# Reading the interface of a minibinder against a Nanoarchaeota kinase

The target is a putative adenylate kinase from Nanoarchaeota: MIICITGVPGCGKSTIAKELSKKMNIEVLDISRFSIENKLYENYDDAYNTYIVDEEKLFSKIDEYIKNKDNIIIEGNFSHLYNKCDICIIIKTDPNILYKRLKERNYPYYKIFENIWAMNLEVLEDELESIKRPYYIFFNNNKEDIEIIVKNILEIINKG

The starting design is an 82-residue minibinder: PSPLQKFFDYYEDFVRELRERGFRARPRMFDADFDEDELDVPGYDVFRDENGDVEKIIVTHNTIDEHGKKVRFILTLEKKKR

The site is mostly helical. The target's Tyr109, Tyr110, Phe113, Trp117, Ala118 and Leu121 offer a largely nonpolar surface, accompanied by acidic Glu114, Glu122, Asp126, Glu127 and Glu129. The binder meets it with helix 1, strands 1 and 4, and several loop residues. All structures and effects on binding described here are computed, not measured.

## Mutant 1: R19K

The R19K variant is predicted to bind the target better than the starting design. In binder helix 1, Arg19 rests against target Leu121 and forms salt bridges with Glu122 and Asp126. Lysine keeps the Asp126 bridge and donates a hydrogen bond to the Leu121 backbone, suggesting that its compact charged tip fits this spot better. The edit is carried forward.

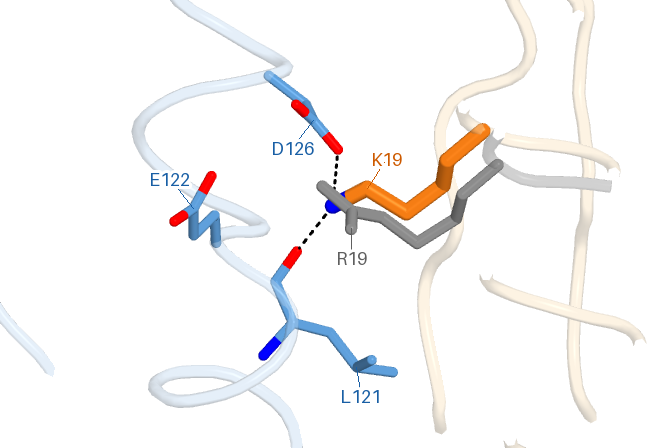
R19K beside target Leu121, Glu122 and Asp126, with the old side chain in gray, the new one in orange and target residues in blue. The close-ups each come from a single predicted structure, whose polar contacts are dashed; some don't hold up in repeat predictions, and the text doesn't count them.

## Mutant 2: K19S

The likely result of K19S is a large loss in predicted affinity. No reliable bound arrangement emerges. Serine is uncharged and presumably too short to replace lysine's links to target Leu121 and Asp126. The binder keeps Lys19.

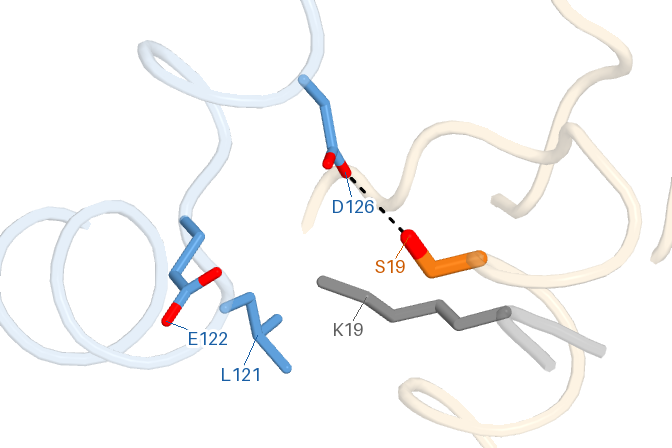
K19S near target Leu121, Glu122 and Asp126.

## Mutant 3: Y44F

Versus the best design so far, Y44F is predicted to bind far worse. Tyr44, in binder strand 2, has no consistent contact with the target, yet removing its hydroxyl leaves the complex uncertain. The contacts do not explain this, although the hydroxyl may support the binder's own fold. Tyr44 stays.

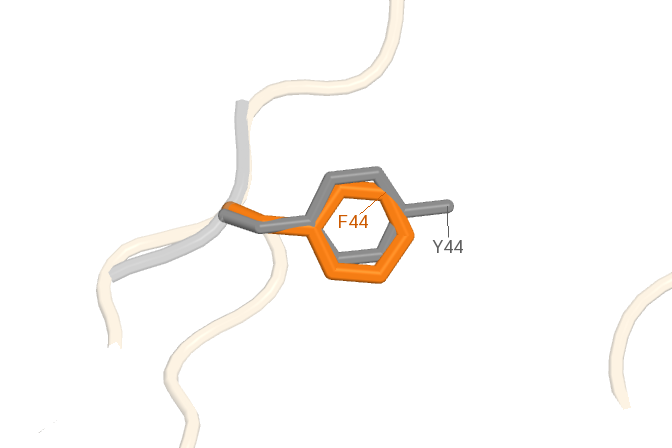
Y44F, with no target residue close enough to be drawn.

## Mutant 4: F8M+M29L+D31L

For the F8M+M29L+D31L variant, modelled binding improves. In binder helix 1, Met8 keeps phenylalanine's contact with target Trp117 but, in this model, not with Phe113. In strand 1, Leu29 retains the contact with target Tyr110 and the backbone hydrogen bond to Glu114, while trading Phe113 for packing against Glu114 and Trp117. Binder Leu31 settles against target Tyr110, which aspartate only grazed.

Better nonpolar coverage of the aromatic rings is a plausible cause, but no single edit can take the credit. All three are carried forward.

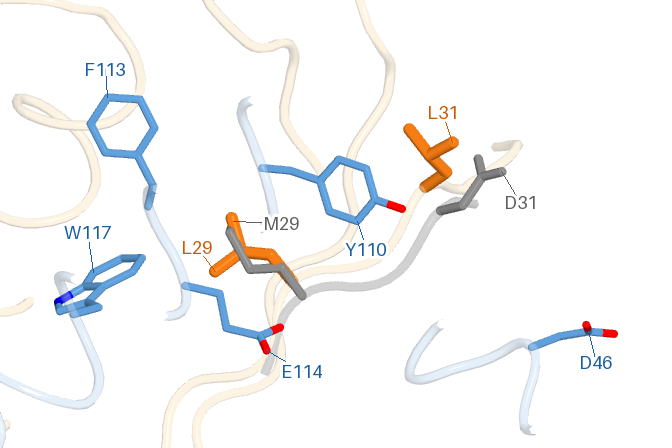
M29L+D31L with target Tyr110, Phe113, Glu114 and Trp117.

## Mutant 5: F73L

F73L probably brings a gain in predicted affinity. Both side chains reach from binder strand 4 to target Trp117, so the contacts alone do not explain the difference. The smaller leucine may fit more comfortably against the bulky indole ring. The edit is kept.

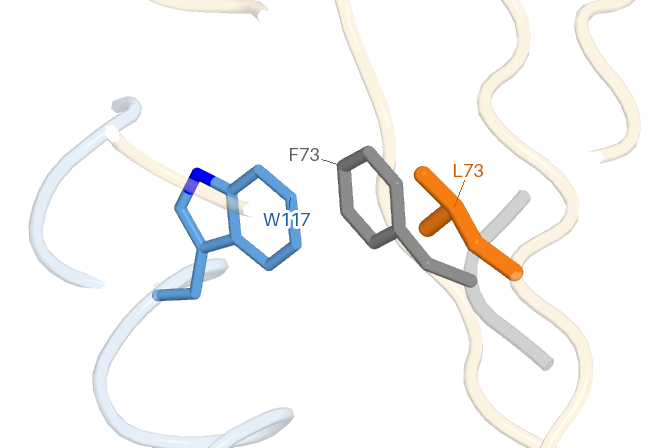
F73L beside target Trp117.

## Mutant 6: L29K

Compared with the best design so far, L29K is expected to bind far worse. Binder Leu29 lies against target Tyr110 and Glu114, with backbone hydrogen bonds to Lys111 and Glu114, whereas the mutant cannot be placed with confidence. Burying a charge here probably costs more than pairing with Glu114 could repay. Leu29 stays.

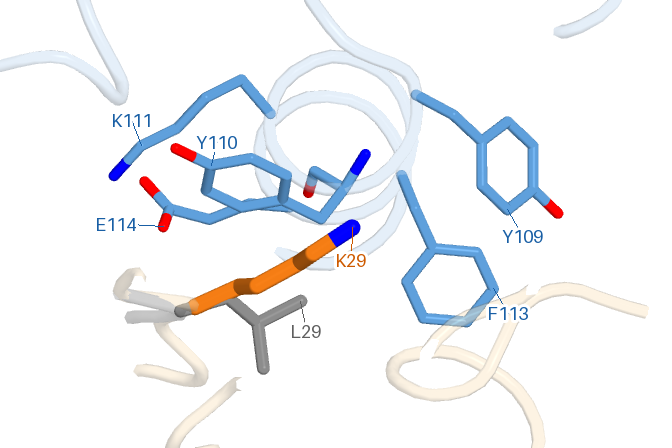
L29K laid onto the earlier design's pose, near target Tyr110, Lys111, Phe113 and Glu114.

## Mutant 7: M8F+P27F+L29M

For the M8F+P27F+L29M variant, predicted binding is much weaker, and no dependable complex results. Two edits restore starting residues. The third replaces Pro27 of binder strand 1, which nestles against target Trp117, Ala118 and Leu121. A phenyl ring could crowd that space, but the combined change cannot establish this. None of the edits is kept.

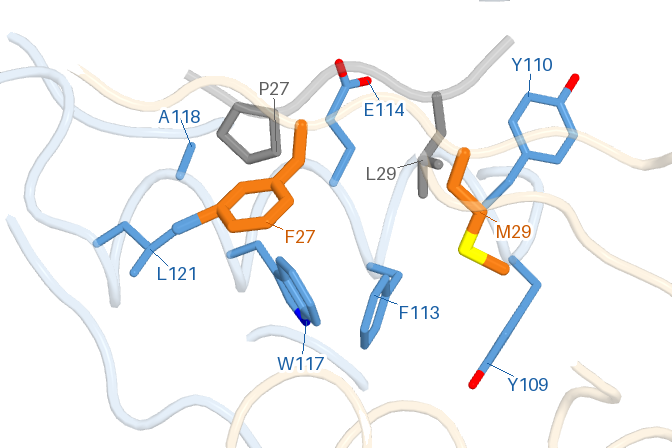
P27F+L29M with target Tyr110, Glu114, Trp117, Ala118 and Leu121.

## Mutant 8: L75I

L75I probably makes no real difference to computed affinity. In binder strand 4, isoleucine reaches target Trp117, whereas leucine has no lasting target contact. An added contact evidently need not improve an interface. The binder retains Leu75.

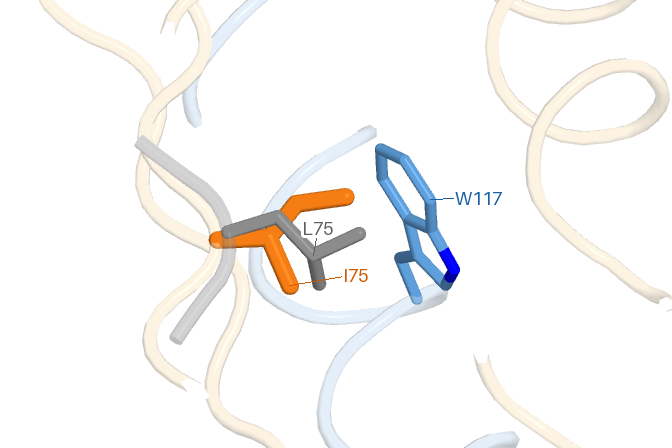
L75I beside target Trp117.

## Mutant 9: K19E

Against the best design so far, K19E is predicted to bind far worse, and its position on the target is unresolved. A glutamate side chain cannot donate lysine's hydrogen bond to the target Leu121 backbone and would likely repel Asp126. Together with the serine result, this argues for a positive charge at binder position 19. Lys19 stays.

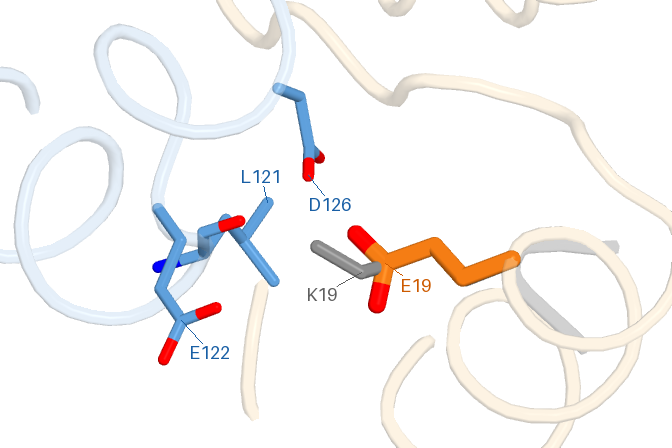
K19E laid onto the earlier design's pose, near target Leu121, Glu122 and Asp126.

## Mutant 10: A25R

For the A25R variant, modelled binding falls sharply. Ala25, in binder strand 1, only brushes target Leu121, Val123 and Asp126, and the arginine variant yields no trustworthy complex. Despite the acidic neighbors, there may be no room for so long a side chain. The edit is dropped.

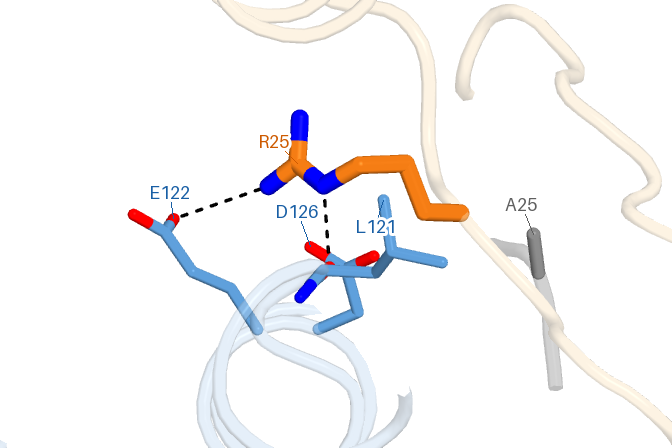
A25R near target Leu121, Glu122 and Asp126.

## Mutant 11: L4N+P27I+E66Y

The expected effect of L4N+P27I+E66Y is a large loss in affinity. Before the edits, Leu4 in binder helix 1 contacts target Tyr109, Tyr110 and Phe113, binder Pro27 sits against target Trp117, Ala118 and Leu121, and Glu66 in a binder loop touches and hydrogen-bonds to target Tyr109. Afterward, no binding mode is well defined. A polar residue among aromatics, a branched replacement for proline or a lost hydrogen bond could each contribute. All three edits are set aside.

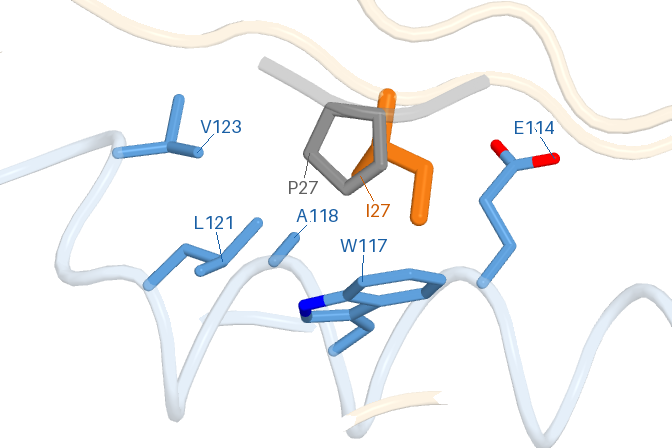
P27I with target Trp117, Ala118 and Leu121.

## Mutant 12: F7L

Versus the best design so far, F7L is predicted to bind better. Phe7, in binder helix 1, makes no persistent target contact, and leucine only skims target Trp117. So light a touch hardly explains the gain, which might instead reflect how the helix packs. The edit is carried forward.

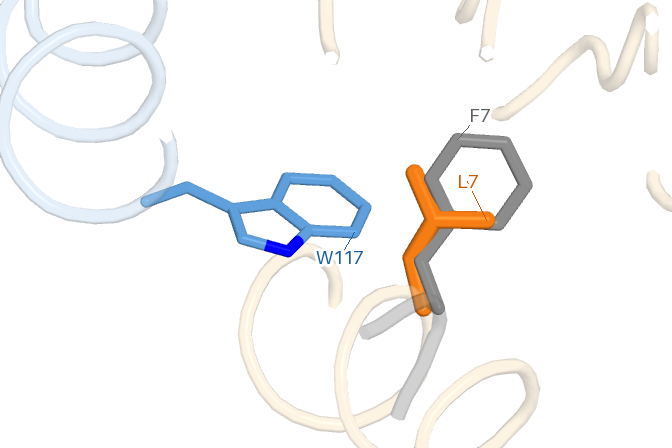
F7L near target Trp117.

## Mutant 13: P27V

For the P27V variant, predicted binding is weaker. Valine keeps proline's contacts with target Trp117, Ala118 and Leu121. Nearby, binder Ala25 gains contact with target Leu121, but binder Arg26 loses both its contact with target Val123 and its salt bridge to Glu127. Proline's constrained ring may therefore hold strand 1 in a shape that serves its neighbors. Pro27 stays.

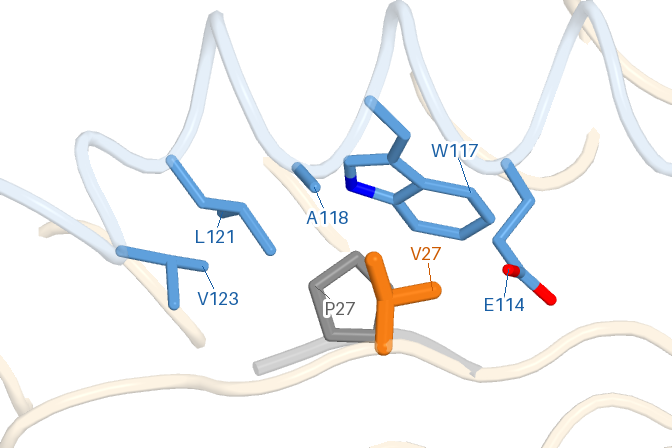
P27V with target Trp117, Ala118, Leu121 and Val123.

## Mutant 14: A25V

A25V probably leaves predicted affinity about where it is. Like alanine, valine makes only glancing contact with target Leu121, Val123 and Asp126. Binder Lys69 gains contact with target Tyr110 while binder Val15 loses target Leu121, changes that may offset each other. Ala25 is retained.

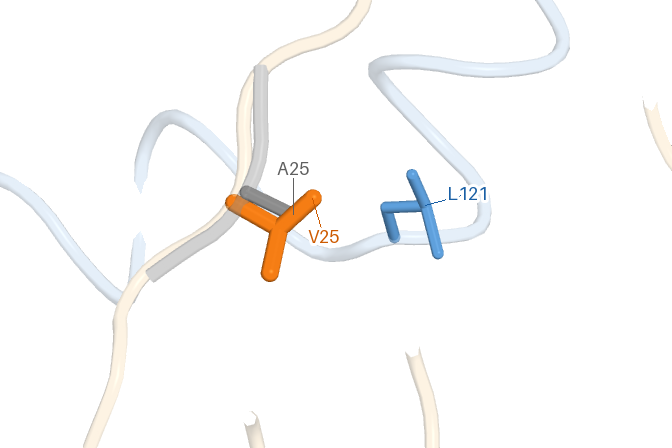
A25V beside target Leu121.

## Mutant 15: A25T

Relative to the best design so far, A25T is predicted to bind worse. Threonine presses against target Leu121, and binder Arg28 gains a salt bridge to target Glu114. However, binder Val15 and Arg26 lose their contacts with target Leu121 and Val123, respectively. Because the similarly sized valine is tolerated, a hydroxyl beside a nonpolar surface is a likelier cause than bulk alone. The edit is dropped.

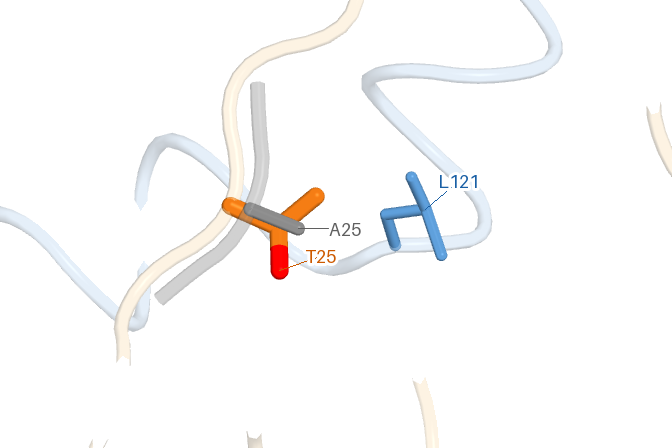
A25T beside target Leu121.

## Mutant 16: L31E

For the L31E variant, computed binding is about the same. Glutamate in binder strand 1 makes only faint contact with target Tyr110, but binder Lys69 now meets that residue and may compensate. Leucine thus appears dispensable here, a further reason not to credit D31L alone for mutant 4. The binder keeps Leu31.

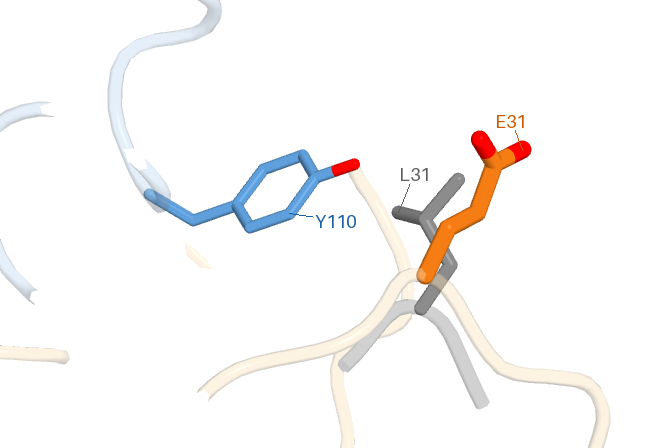
L31E beside target Tyr110.

## What the target wants from a binder

The best design overall is mutant 12, which carries F7L+F8M+R19K+M29L+D31L+F73L: PSPLQKLMDYYEDFVRELKERGFRARPRLFLADFDEDELDVPGYDVFRDENGDVEKIIVTHNTIDEHGKKVRLILTLEKKKR

It is predicted to bind far better than the starting design, and its interface is modelled with confidence.

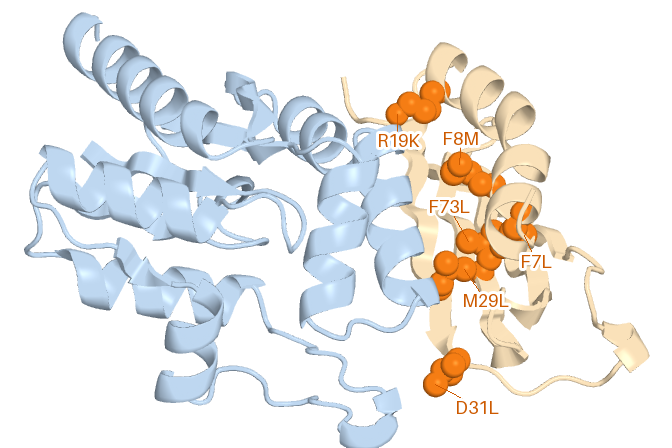
The final complex, with the target in pale blue, the binder in pale orange and side chains that differ from the start as orange spheres.

The predictions favor medium-sized nonpolar side chains over the target's aromatic surface of Tyr109, Tyr110, Phe113 and Trp117. The binder supplies these through Leu4, Met8, Leu29, Val71 and Leu73, with Leu7 at the margin. In strand 1, proline is preferred at position 27, and Leu29 makes a backbone hydrogen bond to target Glu114. Binder Glu66 and His67 add loop contacts with target Tyr109.

At the acidic end of the site, the predictions favor long, positively charged side chains. Lysine is the best residue tried at binder position 19, where it engages target Asp126 and the Leu121 backbone. Binder Arg26 pairs with target Glu127, and binder Lys80 with target Asp126 and Glu129.

The binder tolerates valine at position 25, glutamate at 31 and isoleucine at 75, without predicted gain. The models disfavor serine or glutamate at 19, arginine or threonine at 25, valine at 27 and lysine at 29. They also favor keeping binder Tyr44, even though it lies away from the interface.